# Shaping a minibinder against a DUF7674 protein

The target, a DUF7674 domain-containing protein from Enterobacterales: MDKYIDDYLTVFAQTSEYIKNEVNRCIEYWLPEPPPTILLFSLVGKALVNQLGSLSQLEKSTLFQHIETGMRSDNDELATAVATGLVESLITASDENESVWQEIESYLHVESKKHALAWKNFGQ

The starting minibinder, 68 residues long: SLRERVEELIEEFESGRLPEEEREAARLIFIQYLRENAGFTKEDFAPYSPDEGFFIAEEAAALLAERQ

The predicted pose of the binder on its target:
């Protein structure tokens, strides 16, 4: 796995042991090859939704700013994995729970919110 | 390998044996394959819906066939 991708995901893994375990499980499943990056980021998004109730407000604010940074990255692979993998999975994972979506929306920044709303309105 | 996984998923998709719960993961695997092997960018996949997953699978299948 590219060092840049690995470094990006470390922020999530250091914030939540649950997310760390999900990332490691996916990596081990695909060994000896790296997992598809977009798929791995989708799992991170689902894991993040699972962890919303366990994270502090500061931790959530930090992670959602990190998502926005990824959305704005000049690295096309990273930006795509954040948008198509991570952000879209936030919508899918919150689909049956409006209060969870409202919390996610309240933390999303400009580019990540724009993408999430486009995906949600387009008919996920 | 990514190619081998794509081959398996395309066969399942075309035969109607791809379970509904695996469709999202299959879509992401196909997207990754197209990006790595055909130069697709994130603009080519935004804004997709589940109903448009057929387009992604067809493009992946076409790319596999070119490599035959």
């Amino acid at each position: 796995m590219d060092k840049y991708i690995d470094d990006y995901l470390t922020v999530f893994a250091q914030t939540s042991e649950y997310i760390k375990n999900e990332v490691n499980r996916c990596i081990e499943y695909w060994l000896p090859e790296p997992p598809p990056t977009i798929l791995l980021f989708s799992l991170v998004g689902k894991a993040l939704v699972n962890q919303l109730g366990s994270l502090s407000q500061l931790e959530k604010s930090t992670l959602f700013q990190h998502i926005e940074t990824g959305m704005r990255s000049d690295n096309d692979e990273l930006a795509t994995a954040v948008a198509t993998g991570l952000v879209e999975s936030l919508i899918t994972a919150s689909d049956e729970n409006e209060s969870v979506w409202q919390e996610i929306e309240s933390y999303l920044h400009v580019e990540s919110k724009k993408h999430a709303l486009a995906w949600k309105n387009f008919g996920q | 390998s990514l190619r081998e996984r794509v081959e398996e998923l395309i066969e399942e998709f075309e035969s109607g044996r791809l379970p509904e719960e695996e469709r999202e993961a299959a879509r992401l695997i196909f997207i990754q394959y197209l990006r790595e092997n055909a130069g697709f960018t994130k603009e080519d996949f935004a804004p997709y819906s589940p109903d448009e997953g057929f387009f992604i699978a067809e493009e992946a299948a076409a790319l596999l066939a070119e490599r035959q």

All structures and binding outcomes here are computed predictions, not laboratory measurements.

The site is mostly helical. A hydrophobic patch of target Trp30, Pro36, Ile38 and Leu39 is accompanied by the target's acidic Asp76, Glu77 and Glu88 and its aromatic Trp119 and Phe122. The binder starts with helix 2 across the patch, helix 3 beside target Thr80, and the following loop against target Phe122.

Each mutant makes replacements in the running best, which is initially the starting binder. They carry forward only if computed binding improves.

## Helix 2 and its neighbours

What does Gln32Ser/Pro50Thr do? Binder Gln32 rests against target Pro36 and hydrogen-bonds to the backbone of target Thr37 and Ile38, while Pro50 has no stable contact.

Prediction: Computed binding goes down, and the binder can no longer be placed reliably. Serine may be too short to fill glutamine's role, though losing the proline could also matter.

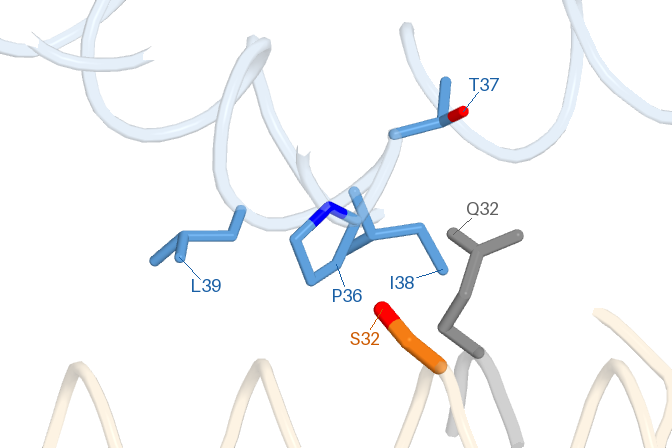
Gln32Ser near target Pro36, Thr37, Ile38 and Leu39, with the old side chain gray, the new one orange and target residues blue. The close-ups each come from a single predicted structure, whose polar contacts are dashed; some don't hold up in repeat predictions, and the text doesn't count them.

How does Arg35His/Lys42Phe/Ser49Gly fare? Binder Arg35 forms a salt bridge with target Asp76 and a hydrogen bond with target Thr80. Binder Lys42 also meets that threonine, and Ser49 touches target Phe122.

Prediction: The set is predicted to be tolerated, with no clear gain, so it is not kept. Phe42 lies against target Ala79, Thr80 and Ala83, while His35 and Gly49 only graze the target. New packing may offset the lost polar bonds.

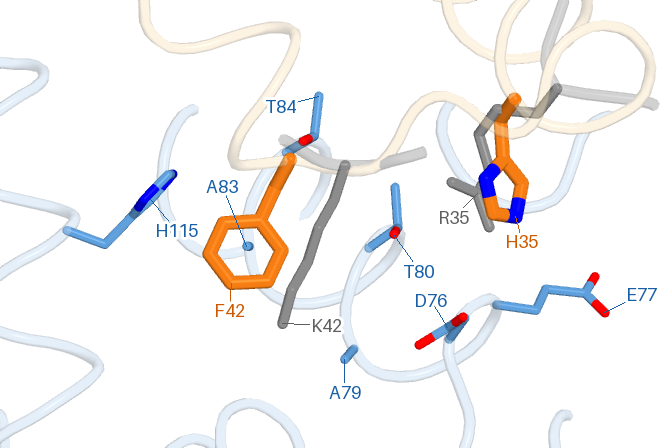
Lys42Phe and Arg35His near target Asp76, Glu77, Ala79, Thr80 and Ala83.

What about Ser1His/Ile29Val/Tyr48Trp? Binder Ser1 makes a backbone hydrogen bond to target Glu33, Ile29 contacts target Trp30 and Leu39, and Tyr48 brushes target Trp119 and Phe122.

Prediction: Computed binding falls. The binder's position becomes uncertain, so contacts cannot tell us which replacement is responsible.

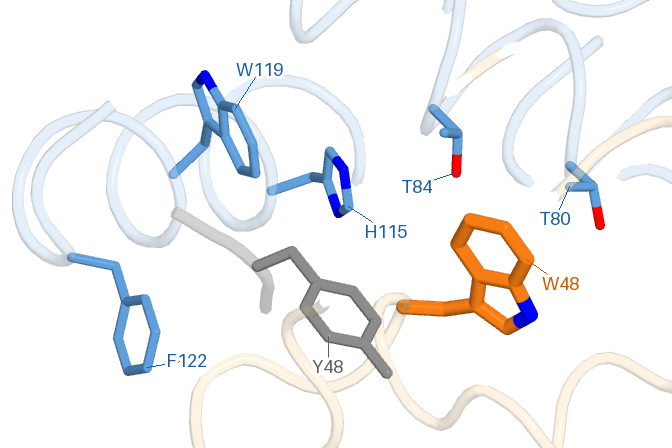
Tyr48Trp, overlaid on the earlier design's pose, near target His115, Trp119 and Phe122.

What follows from Leu28Glu/Lys42Val/Ala65Pro? Binder Leu28 sits against target Ile38 and Leu39, Lys42 meets target Thr80, and Ala65, in helix 4, has no regular partner.

Prediction: Computed binding goes down sharply, leaving no dependable model of the complex. A charge against a hydrophobic patch and a proline within a helix are both plausible causes.

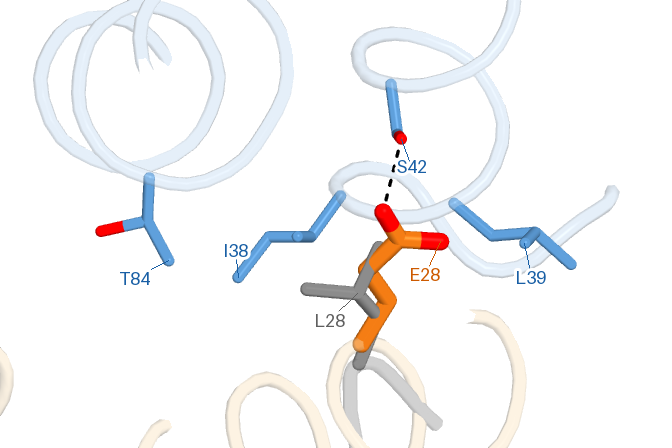
Leu28Glu near target Ile38, Leu39, Ser42 and Thr84.

How does the binder respond to Ile31Thr/Pro50Leu/Glu52Thr? Its Ile31 leans on target Ile38, whereas Pro50 and Glu52 in helix 4 make no lasting contact.

Prediction: These replacements are predicted to be damaging, and the binding mode is unresolved. Threonine, smaller and more polar than isoleucine, may cover target Ile38 less well.

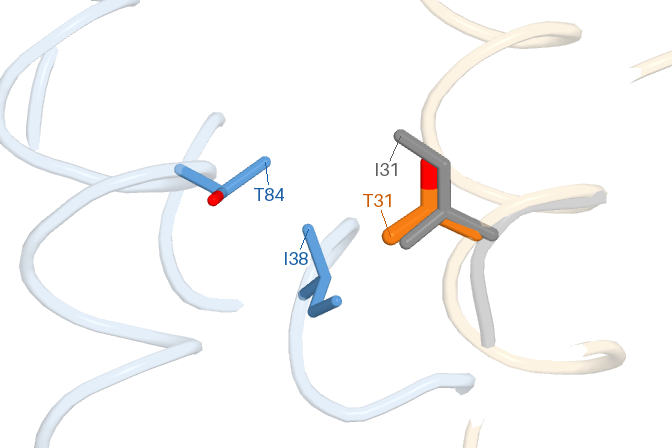
Ile31Thr beside target Ile38 and Thr84.

What happens with Leu28Glu/Gln32Glu/Ile56Thr? Binder Leu28 and Gln32 together cover the target from Pro36 to Leu39, while Ile56 lies outside the interface.

Prediction: Down goes computed binding, with no trustworthy placement. The glutamates probably resist giving up water to lie against this uncharged stretch.

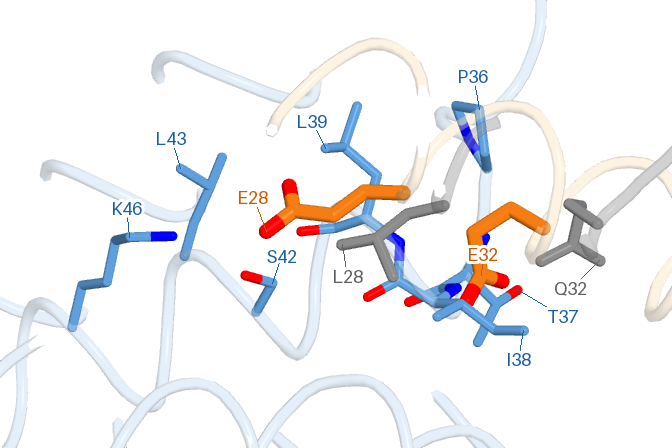
Gln32Glu and Leu28Glu, overlaid on the earlier design's pose, near target Pro36, Thr37, Ile38 and Leu39.

And Ala25Glu/Arg27Phe/Gln32Glu? Binder Ala25 skims target Leu39, Arg27 pairs with target Glu88 and lies against target Trp119, and Gln32 bonds to the target backbone.

Prediction: The combination is predicted to be damaging, and its docking is uncertain. Phenylalanine cannot form a salt bridge, and glutamate lacks glutamine's hydrogen-bond donor, so either could be responsible.

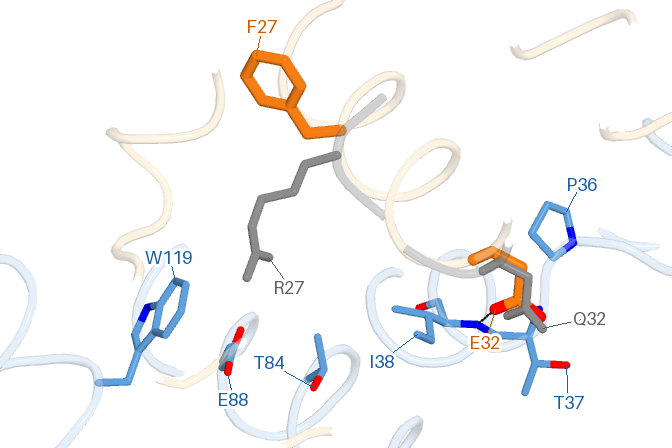
Gln32Glu and Arg27Phe near target Thr37, Ile38, Glu88 and Trp119.

## Around target Asp76 and Thr80

What comes of Ala25Glu/Lys42Phe/Ser49Gly? Binder Ala25 lightly touches target Leu39, Lys42 meets target Thr80, and Ser49 rests on target Phe122.

Prediction: Computed binding goes up, and this mutant becomes the running best. Phe42 reaches target His115 and binder Pro50 gains target Trp119, although binder Ile31 loses target Ile38. Glu25 and Gly49 make only glancing contacts. The earlier tolerated mutant shared Phe42 and Gly49, so the difference lies in adding Glu25, keeping Arg35, or both.

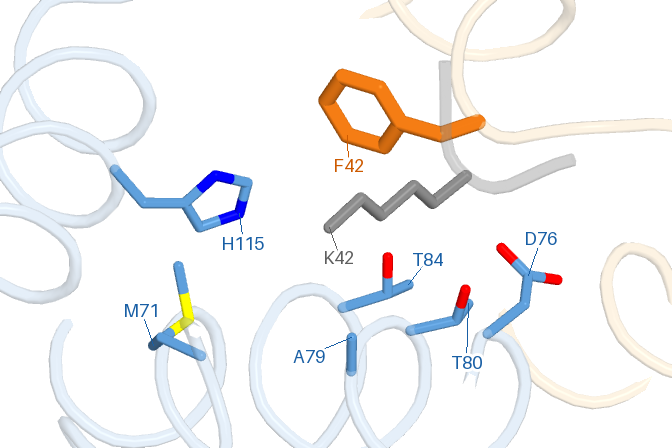
Lys42Phe near target Met71, Ala79, Thr80 and His115.

Where does Phe30Leu/Arg35His/Ala65Leu lead? Binder Arg35 still bonds to target Asp76 and Thr80, while Phe30 in helix 2 and Ala65 in helix 4 have no consistent target contact.

Prediction: The trio is predicted to be strongly advantageous and joins the running best. His35 nestles against target Asp76 and Glu77. Binder Gln32 adds packing with target Thr37 and Ile38, and Ile31 regains target Ile38, while Phe42 leaves target His115. Smaller side chains may let helix 2 settle more snugly, but no replacement can be credited alone.

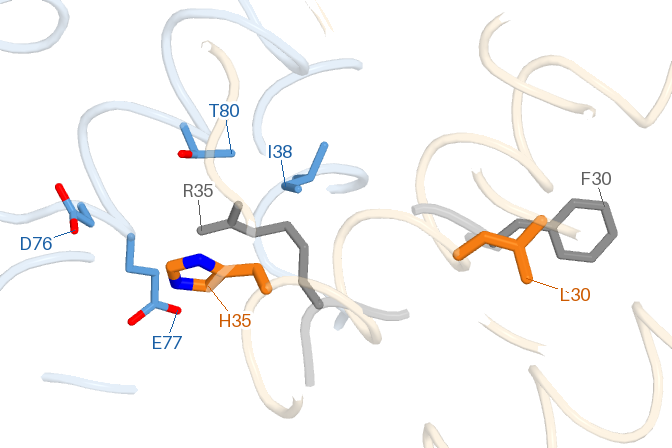
Arg35His and Phe30Leu with target Ile38, Asp76, Glu77 and Thr80.

What is the effect of Gln32Glu/His35Arg? Binder Gln32 hydrogen-bonds to the backbone of target Thr37 and Ile38, and His35 contacts target Asp76 and Glu77.

Prediction: Computed binding drops steeply. Arg35 forms a salt bridge with target Glu77, but Glu32 loses the bond to target Thr37 and brings its negative charge near that same Glu77. The lost bond and the repulsion likely contribute.

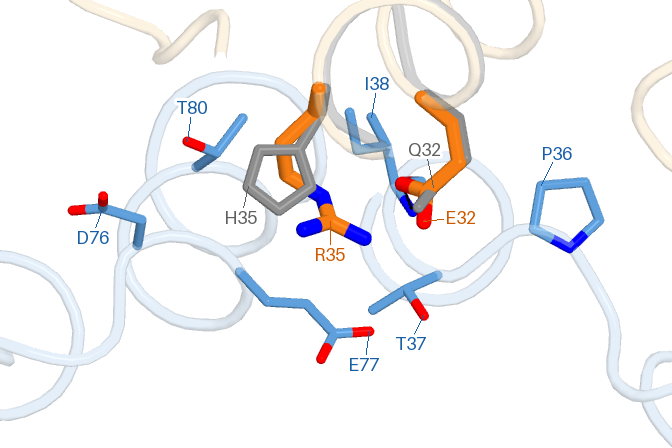
Gln32Glu and His35Arg near target Thr37, Ile38, Asp76 and Glu77.

## Along target Ile38 and Leu39

How does Glu24Thr/Leu28Val compare? Binder Glu24 now just reaches target Lys46 and Thr92, and Leu28 covers target Ile38 and Leu39.

Prediction: The pair is predicted to be very damaging. Thr24 has no stable partner, Val28 keeps leucine's neighbours, and binder Ile31 shifts from target Ile38 to Thr84. Losing an acid near target Lys46 may hurt, as may valine's shorter reach and lower helix preference.

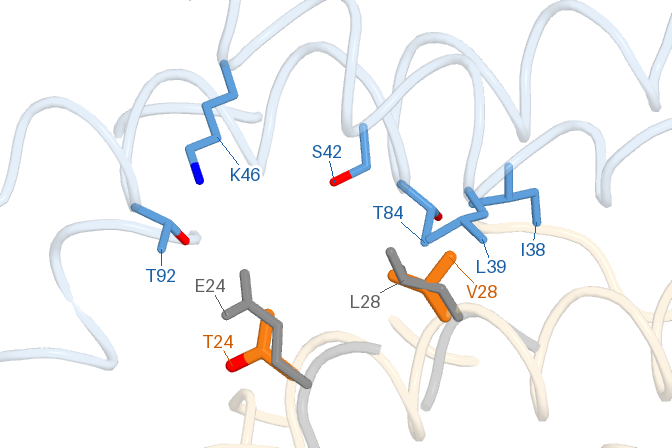
Leu28Val and Glu24Thr near target Ile38, Leu39, Lys46 and Thr92.

What does Glu25Ala/Glu43Ser/Glu59Arg change? Binder Glu25 now lies against target Leu39, while Glu43 in helix 3 and Glu59 in helix 4 lack persistent contacts.

Prediction: Computed binding goes down. Ala25 only brushes target Leu39, though binder Ile29 gains contact there. Glutamate's longer side chain may provide useful packing, but the mutant also shifts the binder's net charge considerably.

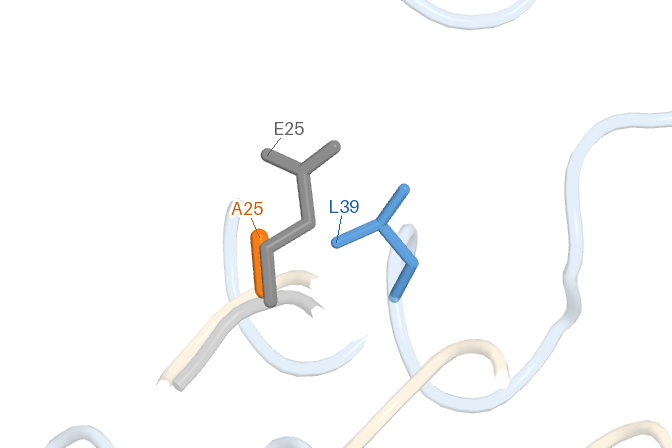
Glu25Ala beside target Leu39.

What of Leu2Met/Glu25Asp/Tyr48Glu? Binder Leu2 grazes target Glu33 and Pro36, Glu25 rests on target Leu39, and Tyr48 skims target Trp119 and Phe122.

Prediction: There is a large fall in computed binding. Met2 meets target Pro36 and Asp25 retains target Leu39, but Glu48 has no regular contact and binder Thr41 loses target Asp76. An acid may suit the aromatic patch poorly, and aspartate could weaken helix 2.

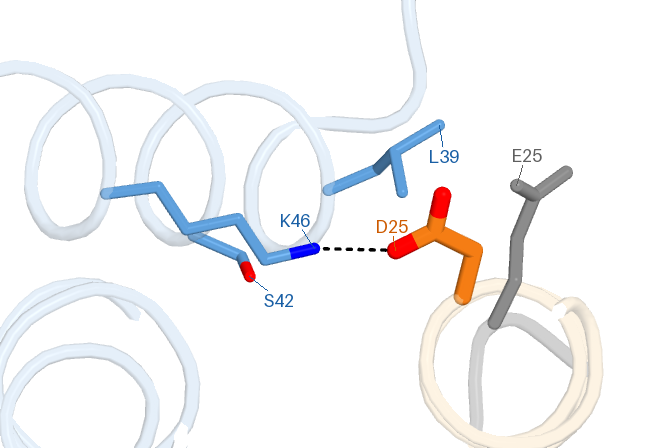
Glu25Asp near target Leu39, Ser42 and Lys46.

How does Arg5Leu/Ile29Lys/Ile31Met turn out? Binder Arg5, in helix 1, contacts target Trp30, Ile29 is at the edge of target Leu39, and Ile31 sits on target Ile38.

Prediction: This mutant is predicted to be highly damaging. Leu5 and Lys29 both meet target Trp30, Met31 lies against target Thr84 instead of Ile38, and binder Ser1 loses its bond to target Glu33. Reduced cover of target Ile38 may be part of the cost.

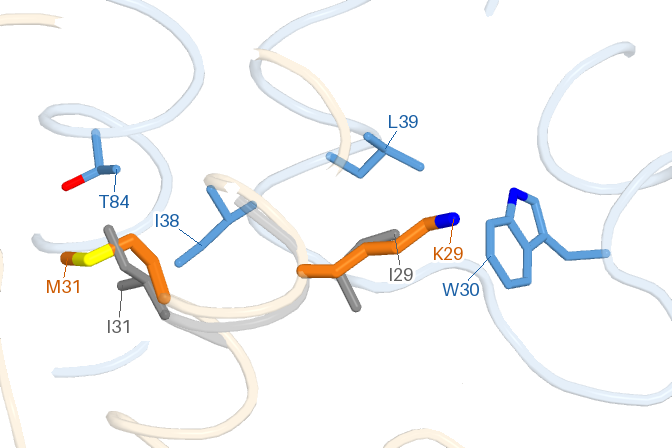
Ile31Met and Ile29Lys near target Trp30, Ile38, Leu39 and Thr84.

What results from Arg27Tyr/Leu28Met/Ile29Tyr? Binder Arg27 engages target Glu88 and Trp119, Leu28 covers target Ile38 and Leu39, and Ile29 grazes the latter.

Prediction: Computed binding goes far down, and no reliable arrangement emerges. Tyrosine cannot supply arginine's charge, and the added rings may crowd helix 2.

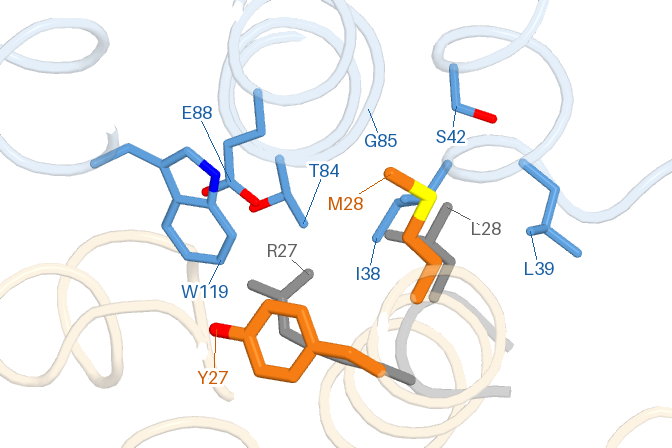
Leu28Met and Arg27Tyr near target Ile38, Leu39, Glu88 and Trp119.

How about Ile31Trp/Gln32Ser/Tyr48Val? Binder Ile31 touches target Ile38, Gln32 spans target Pro36 to Ile38, and Tyr48 lightly meets target Trp119 and Phe122.

Prediction: Together they are predicted to be severely damaging. Trp31 contacts target Thr84 and Trp119, Ser32 bonds to the backbone of target Ile38 and Leu39, and Val48 skims target Phe122. Binder Leu28 loses target Ile38 and Glu25 loses target Leu39, suggesting that helix 2 shifts on the patch.

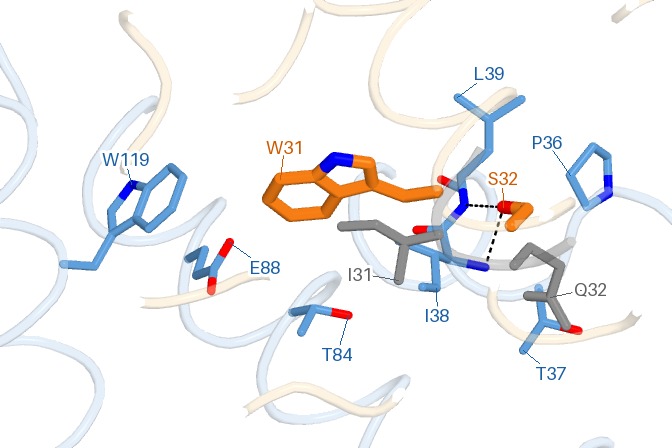
Gln32Ser and Ile31Trp near target Pro36, Ile38, Leu39, Thr84 and Trp119.

## The centre and margins of the interface

What does Gln32Trp/Thr41Asn/Phe42Asn bring? Binder Gln32 bonds to the target backbone, and Thr41, in a loop, touches target Asp76. Binder Phe42 now sits among target Met71, Ala79, Thr80 and Ala83, with a backbone hydrogen bond to that threonine.

Prediction: Computed binding goes down heavily. Trp32 keeps glutamine's neighbours and adds target Glu77, but the hydrogen bonds vanish. Asn41 only grazes target Asp76, and Asn42 retains just target Thr80. Extra bulk seemingly cannot repay the lost bonds and hydrophobic packing.

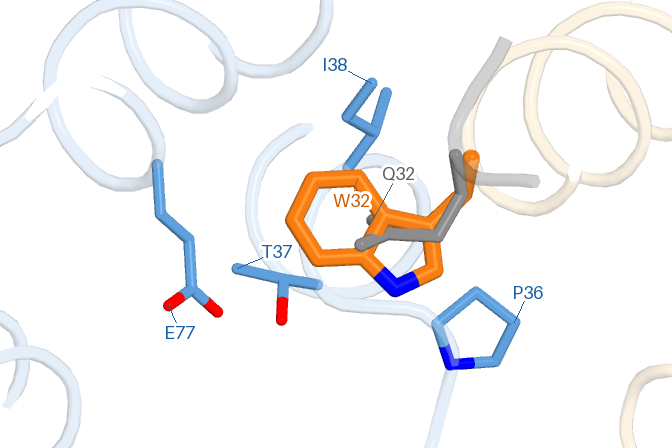
Gln32Trp near target Pro36, Thr37, Ile38 and Glu77.

What happens with Glu21Asp/Phe54Leu? Neither binder Glu21 in helix 2 nor Phe54 in helix 4 consistently touches the target.

Prediction: Computed binding goes up, and both replacements enter the running best. The new residues also stay out of the interface, so contacts do not explain the gain. An effect on the binder's own fold is possible.

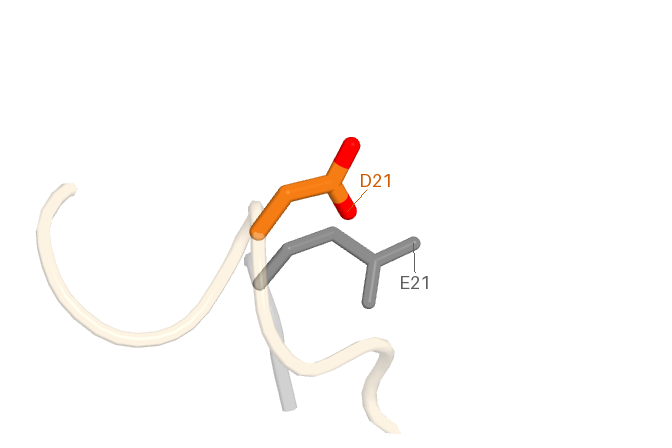
Glu21Asp, with no target residue close enough to be drawn.

How does Arg5Glu/Arg27Leu/Gln32Glu fare? Binder Arg5 now brushes target Trp30, Arg27 engages target Glu88 and Trp119, and Gln32 bonds to the backbone of target Thr37 and Ile38.

Prediction: The set is predicted to be strongly damaging, and the binder's placement becomes doubtful. Removing a salt bridge while making the binder more negative probably suits this acid-bearing site poorly.

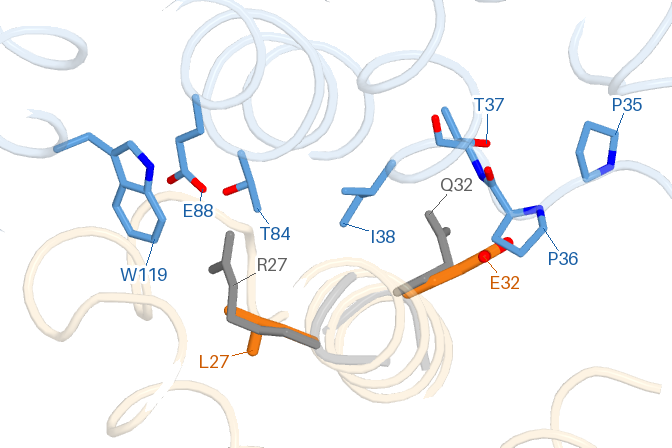
Gln32Glu and Arg27Leu, overlaid on the earlier design's pose, near target Thr37, Ile38, Glu88 and Trp119.

## The whole interface

The best design overall carries Glu21Asp/Ala25Glu/Phe30Leu/Arg35His/Lys42Phe/Ser49Gly/Phe54Leu/Ala65Leu. Its computed binding is far above that of the starting binder, and its interface is modelled with confidence.

Its sequence: SLRERVEELIEEFESGRLPEDEREEARLILIQYLHENAGFTFEDFAPYGPDEGLFIAEEAAALLLERQ

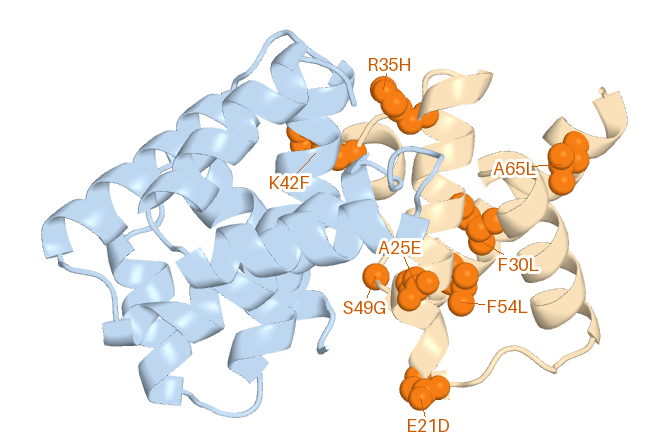
The whole final complex, with the target pale blue, the binder pale orange and side chains that differ from the start as orange spheres.

What does this target want? Because replacements always come in groups, each preference is an inference. The predictions favor a helix that lays binder Leu28 and Ile31 over the hydrophobic patch at target Ile38 and Leu39, with binder Gln32 offering a neutral amide to the backbone of target Thr37 and Ile38. Every mutant that alters one of these binder residues lowers computed binding.

Around that centre, they favor complementary charges: binder Arg27 by target Glu88 and Trp119, and binder Glu24 by target Lys46. The best design also places Glu25 against target Leu39, His35 against target Asp76 and Glu77, and the aromatic Phe42 among target Met71, Ala79, Thr80 and Ala83. Positions outside the interface deserve attention too, as Glu21Asp/Phe54Leu shows.

The predictions argue against acids at binder positions 28 and 32, shorter or bulkier substitutes for Gln32, polar or larger side chains at 31, and giving up the positive charge at 27.